The target is the late competence development protein ComFB from Gallaecimonas.

Target sequence: MHLSDEIHNLVERLLLDELNQSPPDLPSEEWADLCCLVLNKVQPRYVRHDVDALYYMGDGDWDNLRRQIKAAIKESLDFLTSEGARH

Starting antibody Fv, numbered sequentially along each chain: VH: QVQLVQSGSELKKPGASVKVSCKASEYSFLTKFINWVKQAPGQGFEWMGWIFPLLGKTTYAQGFTGRFVFSLDTSVSTAYLQISSLKAEDTATYYCANVNEGAMKYWGQGTTVTVSS VL: DVVMTQTPPSLPVNPGEPASISCRSSQSILHSDGNTYLHWYLQKPGQSPQLLIYKVSNRASGVPDRFSGSGSGTDFTLKISWVEAEDVGVYFCSQVLNVPITFGGGTKLEIK

Co-folded model of the target and the binder:
């Protein structure tokens, strides 16, 4: 079983979309660290079927999730850049 | 202020192909299910299926699993319906519609495809 | 497939009179989230459909309060407490719980 083909985290998909539209000022090798920090800050939204997103997510829910992801990106970037400066 | 703007109506011969476009005017394109709905002249609606851009996943109703293809161009917020090997029975108005909170709230203006010899 | 049976197919009404349209689903359309995904649309002559009522009884934005929806189980009703000339068109019920999404056959409302 390939789990990534069977279930999807909507937060991960929106995070990737946000990073591609607004690439962070980080070396590309640090993007994985950024993503880990963000995904640990934002409650996951797993779906097995795309229709589940249809029922559980209205426009307000999508907007709120994007806002949470943007805030988590900012916090995680601040952490990564502060930690790097210390070391 | 969601708008779905479809391409113009078309007159085709049997055996030809058509590609109908549906351009969304809003930045929420990725999170909206794009539905395609057929309305034959003087008749009701037949759901053809949907595509969910965020997951890139398509679902076709059973009668629409062959000659009908849904696709996207996310760079221009546009969905497409392609119908190949057109038949007279494909004569209809085709709508795209966004699902919002479980209902088809926003509809395109419709694209009439007429198939005649 | 969930069959949506709509009656009557044609509804001539005098202006100012009430109107009632029935929709029956062949099976329950109650979701585990507690919502019933039954919707009503109006297609005015020459226009795209517009959403009137969603999830049985919720009026869409801009829909006058003379439109109301009700029902439970498999039996649903759209009511117009008084009909106006602008209400002319074809009314459709729809379910969005089960794939394929299905529609009722329509009710053509006409002014006598």

All structures and effects described here are a model's predictions, unverified by experiment.

The first mutant combines heavy-chain Gly102→Tyr with light-chain His31→Phe, and its predicted affinity matches the reference, initially the starting design. In CDR-L1, Phe31 keeps histidine's packing on target Tyr55 and adds Tyr56. Tyr102 finds no steady partner, and heavy-chain Asn100 loses its hydrogen bond to target Asp59.

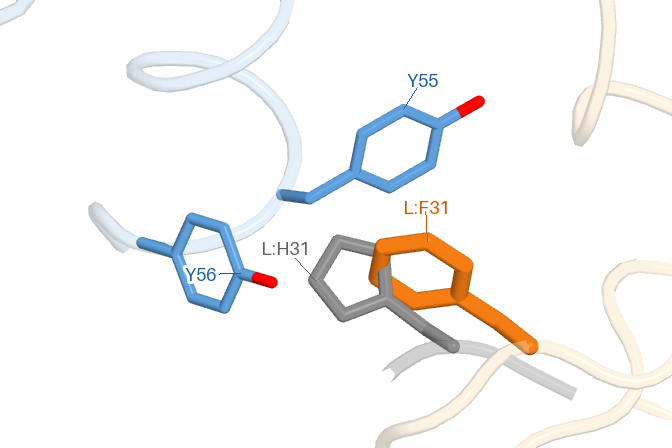
Light-chain His31→Phe beside target Tyr55 and Tyr56, with the old side chain gray, the new one orange and target residues blue. The close-ups each come from a single predicted structure, whose polar contacts are dashed; a bond that most other predictions lack is treated as absent in the text.

Modelled with the target, heavy-chain Lys32→Gln plus Phe52→Pro seems no different as a binder. The mutations remove a salt bridge to target Asp59 and a ring that lies against Asp50, Ala53 and Trp62. The mutant cannot be placed reliably, so the tie is weak evidence that either is dispensable.

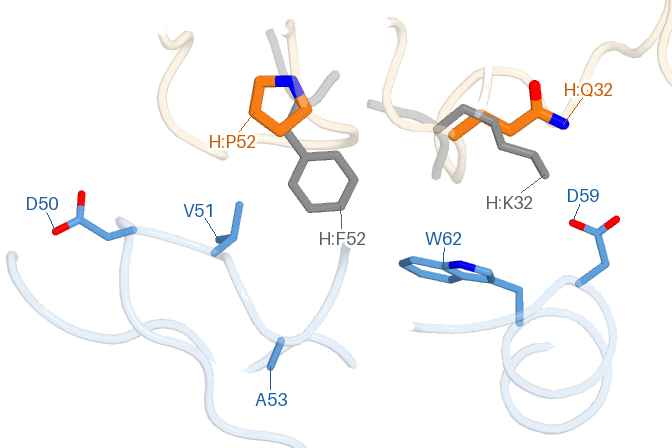
Heavy-chain Lys32→Gln and Phe52→Pro with target Asp50, Ala53, Asp59 and Trp62.

Introducing heavy-chain Leu54→Tyr and Glu101→Lys is expected to leave binding intact. In CDR-H2, Tyr54 retains the backbone hydrogen bond to target Arg13 and the contact with Leu14, trading Trp62 for Asp17. Lys101 bonds backbone to backbone with target Met57. The antibody shifts toward target Tyr55 but gives up other contacts, perhaps cancelling any gain.

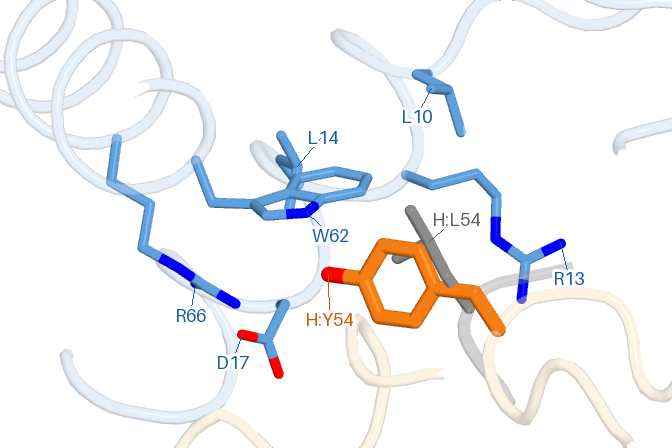
Heavy-chain Leu54→Tyr near target Arg13, Leu14, Asp17 and Trp62.

Heavy-chain Phe52→Pro with Asn100→Tyr makes for a worse predicted binder, with no dependable pose. Pro52 also appeared in a tie, so suspicion falls on Tyr100, whose ring may be too bulky where asparagine hydrogen-bonds to target Asp59.

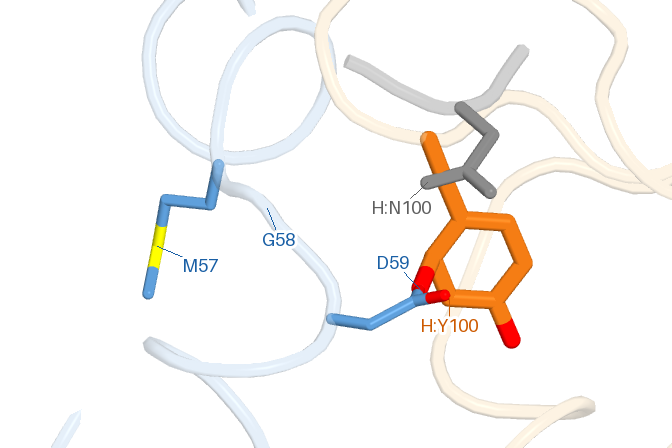
Heavy-chain Asn100→Tyr near target Met57, Gly58 and Asp59.

With heavy-chain Leu55→Gln and Asn100→Arg, predicted affinity falls below the reference. Leu55 rests against target His8, Arg13 and Asp50, where a polar amide may fit less well. Arginine could in principle pair with target Asp59, but no convincing pose emerges, and either mutation could be responsible.

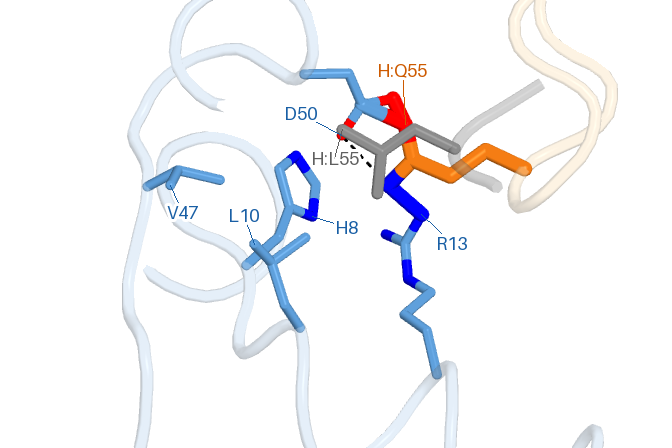
Heavy-chain Leu55→Gln near target His8, Arg13 and Asp50.

The mutant carrying heavy-chain Glu101→Val and light-chain Asp33→Ser appears unchanged in modelled binding. Val101 loses glutamate's contact with target Gly58, while Ser33, like the aspartate, only brushes Tyr56. Heavy-chain Leu54 also loses its hydrogen bond to target Arg13. Neither acidic side chain looks essential.

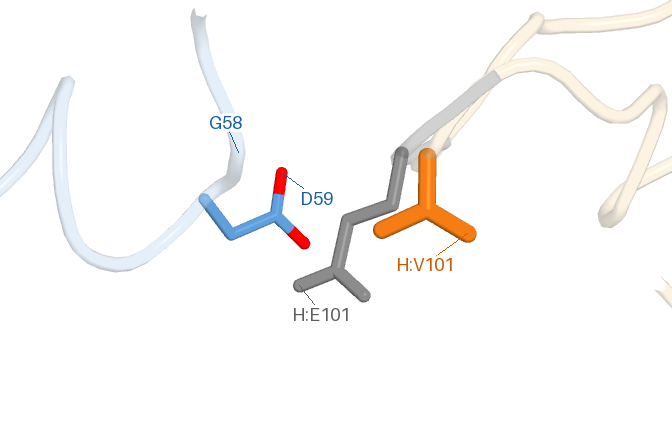
Heavy-chain Glu101→Val near target Gly58 and Asp59.

Introducing heavy-chain Lys57→Leu and light-chain Asp33→Tyr is predicted to leave binding where it is. Leu57 lies against target Asp50 as lysine did, suggesting that the charge matters little. Tyr33 packs against target Tyr56 and hydrogen-bonds to it, with no evident payoff.

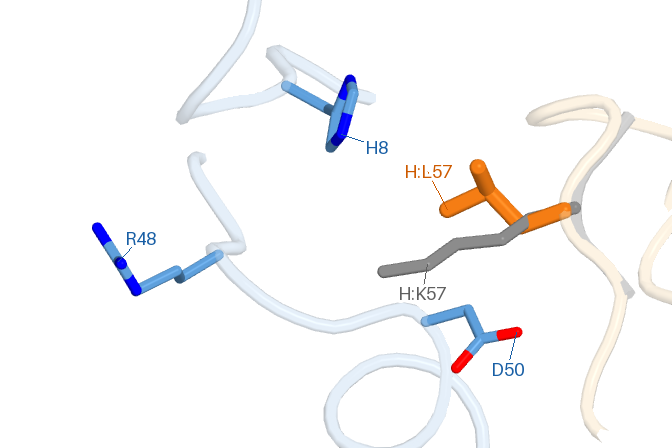
Heavy-chain Lys57→Leu near target His8, Arg48 and Asp50.

Heavy-chain Asn100→Gln with light-chain Leu97→Gly makes for a better predicted binder, and this mutant becomes the reference. Gln100 preserves the hydrogen bond to target Asp59, and heavy-chain Lys57 now reaches target His8. Gly97 gives up leucine's packing and backbone hydrogen bond with target Tyr55. Glycine may let CDR-L3 relax, but the contacts do not clearly explain the gain.

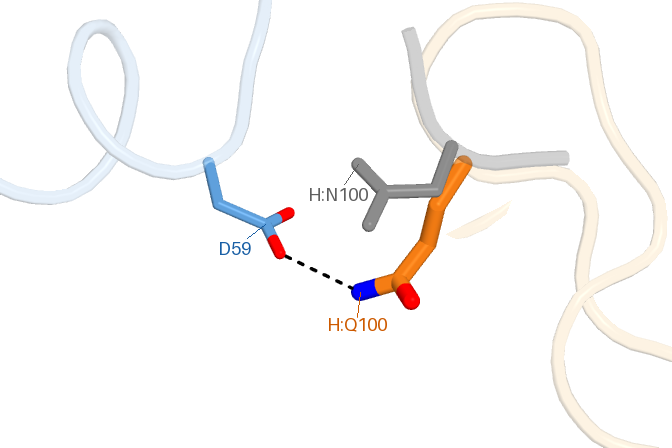
Heavy-chain Asn100→Gln beside target Asp59.

With heavy-chain Leu54→Phe and Leu55→Pro, computed affinity is level with the new reference. The antibody adopts a different pose, in which Phe54 lies on target His8 and Arg13 without the old backbone hydrogen bond, and Pro55 only grazes His8. The tie therefore says little about how these residues suit the previous pose.

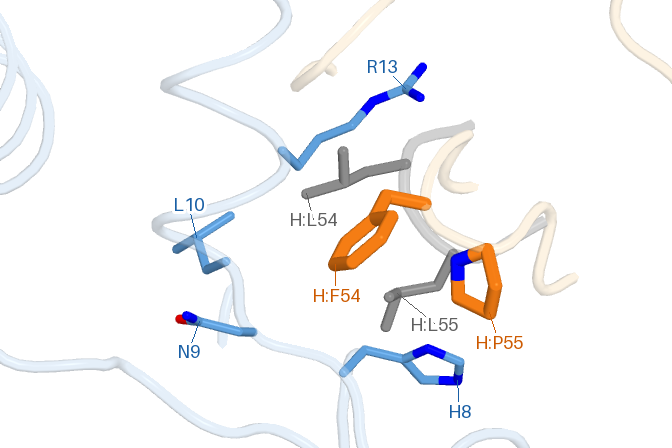
Heavy-chain Leu54→Phe and Leu55→Pro near target His8, Leu10 and Arg13, with the old binder laid onto the new pose.

Modelled in complex, light-chain Val96→His plus Val99→Ile seems a far stronger binder, and both mutations carry forward. Val96 offered target Tyr55 only a backbone hydrogen bond. His96 bonds to Tyr55 through its side chain and to Tyr56 through its backbone.

The pose shifts too: heavy-chain Phe33 leaves target Asp50 and Ala53 for Tyr55, and heavy-chain Trp50 moves its hydrogen bond from target Asp50 to Asp52. Ile99 has no steady contact, so histidine's polar ring is the likelier cause, though it is not tested alone.

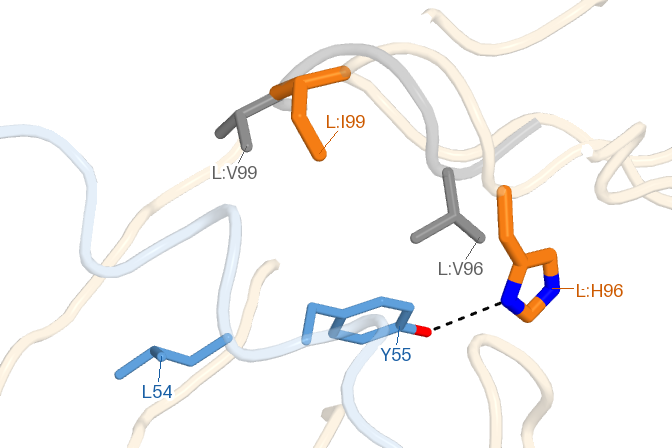
Light-chain Val96→His and Val99→Ile near target Leu54 and Tyr55.

Introducing heavy-chain Lys57→Phe and Gln100→Asn raises predicted binding, giving the next reference. Lysine touched target Val51, whereas Phe57 covers both Val51 and His8, plausibly a good setting for an aromatic ring. The restored Asn100 bonds to the backbone of target Asp59, and heavy-chain Glu101 gains a backbone bond with target Met57. The pair comes out ahead despite lost hydrogen bonds from heavy-chain Trp50 and Thr59 to target Asp52.

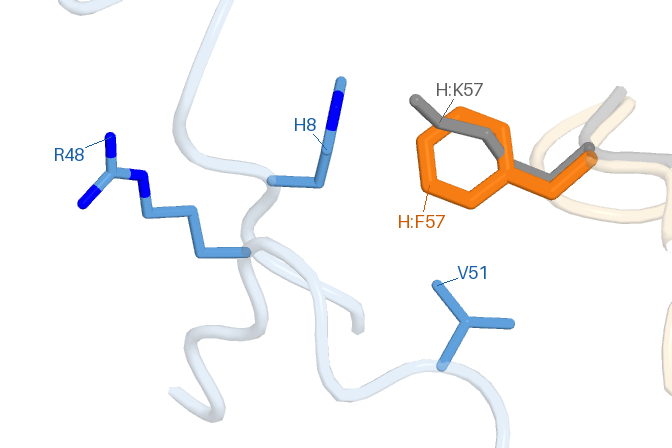
Heavy-chain Lys57→Phe near target His8, Arg48 and Val51.

Heavy-chain Trp50→Ile with Leu54→Asp makes for a much worse predicted binder, with no reliable pose. Isoleucine lacks the broad ring that covers target Asp52 and Tyr55. Aspartate brings a charge to where leucine meets target Arg13 and the hydrophobic Leu14, with Asp17 nearby. Either could account for the loss.

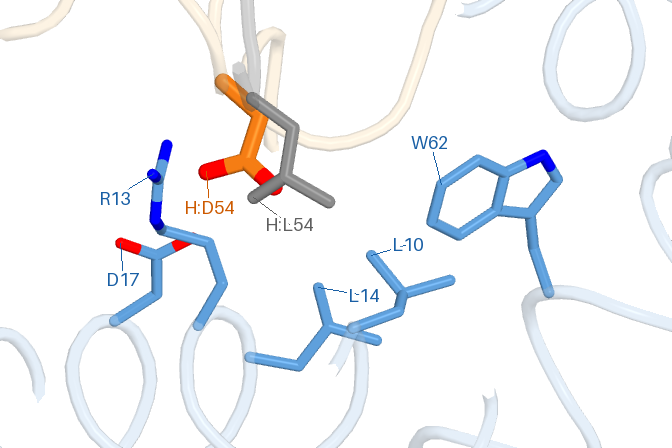
Heavy-chain Leu54→Asp near target Arg13, Leu14 and Asp17.

With heavy-chain Trp50→Tyr and light-chain His31→Asn, predicted affinity drops far below the reference. Tyr50 still packs against target Tyr55 and hydrogen-bonds to Asp52. Asn31, however, scarcely reaches target Tyr56, which histidine's ring lay against, making it the more visible loss.

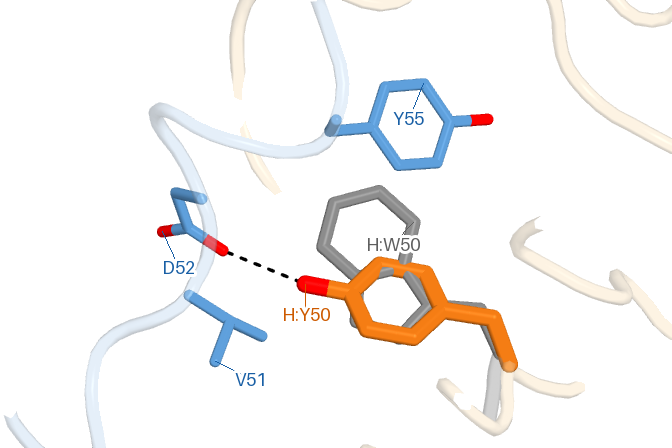
Heavy-chain Trp50→Tyr beside target Val51, Asp52 and Tyr55.

The light-chain His31→Asn and Ile101→Pro mutant also seems a far weaker binder in the model. Asn31 again loses most contact with target Tyr56. Pro101, like isoleucine, just skims target Tyr55, but heavy-chain Asn35 loses its hydrogen bond to that tyrosine. Two large drops sharing Asn31, against the earlier tie with Phe31, suggest that a ring matters here.

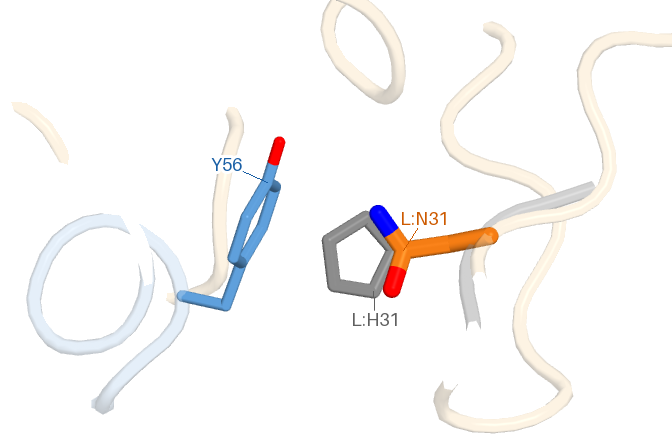
Light-chain His31→Asn beside target Tyr56.

Introducing heavy-chain Leu54→Met and light-chain Ile99→Leu is expected to leave binding about the same. Flexible Met54 keeps leucine's contacts with target Arg13 and Leu14 and extends to Leu10 and Trp62. Its neighbour Leu55 loses target Leu10, so some packing may simply change hands. Leu99 only brushes target Asp52.

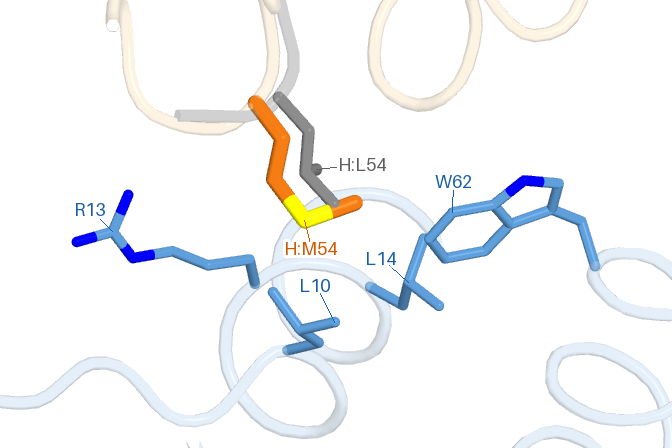
Heavy-chain Leu54→Met among target Leu10, Arg13, Leu14 and Trp62.

The best design is thus the reference established by heavy-chain Lys57→Phe and Gln100→Asn. It differs from the start by heavy-chain Lys57→Phe and light-chain Val96→His, Leu97→Gly and Val99→Ile. It is predicted to bind far better, with a confidently modelled interface.

Final sequence: VH: QVQLVQSGSELKKPGASVKVSCKASEYSFLTKFINWVKQAPGQGFEWMGWIFPLLGFTTYAQGFTGRFVFSLDTSVSTAYLQISSLKAEDTATYYCANVNEGAMKYWGQGTTVTVSS VL: DVVMTQTPPSLPVNPGEPASISCRSSQSILHSDGNTYLHWYLQKPGQSPQLLIYKVSNRASGVPDRFSGSGSGTDFTLKISWVEAEDVGVYFCSQHGNIPITFGGGTKLEIK

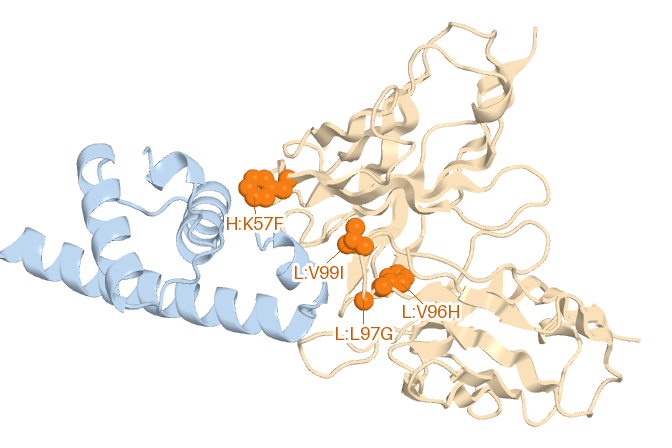
The final complex, with the target pale blue, the binder pale orange and side chains that differ from the start as orange spheres.

The predictions favor a binder that surrounds target Tyr55 and Tyr56 with rings and hydrogen-bond partners. Heavy-chain Phe33 and Trp50 pack against Tyr55, while heavy-chain Asn35 and light-chain His96 hydrogen-bond to it. Light-chain His31 and Tyr37 cover Tyr56, and glycine is accommodated at light-chain 97.

Around target His8, Leu10, Arg13, Leu14 and Val51, they favor sizeable uncharged side chains: leucine or methionine at heavy-chain 54, leucine at 55 and phenylalanine at 57. Target Asp59 is met by a salt bridge from heavy-chain Lys32 and an amide at heavy-chain 100, while heavy-chain Phe52 lies against target Leu54 and Trp62.

The clearest substitution to avoid is asparagine at light-chain 31. Replacing heavy-chain Trp50, or placing aspartate at heavy-chain 54, glutamine at 55, or tyrosine or arginine at 100, also accompanies weaker predicted binding, although each is seen only alongside another mutation.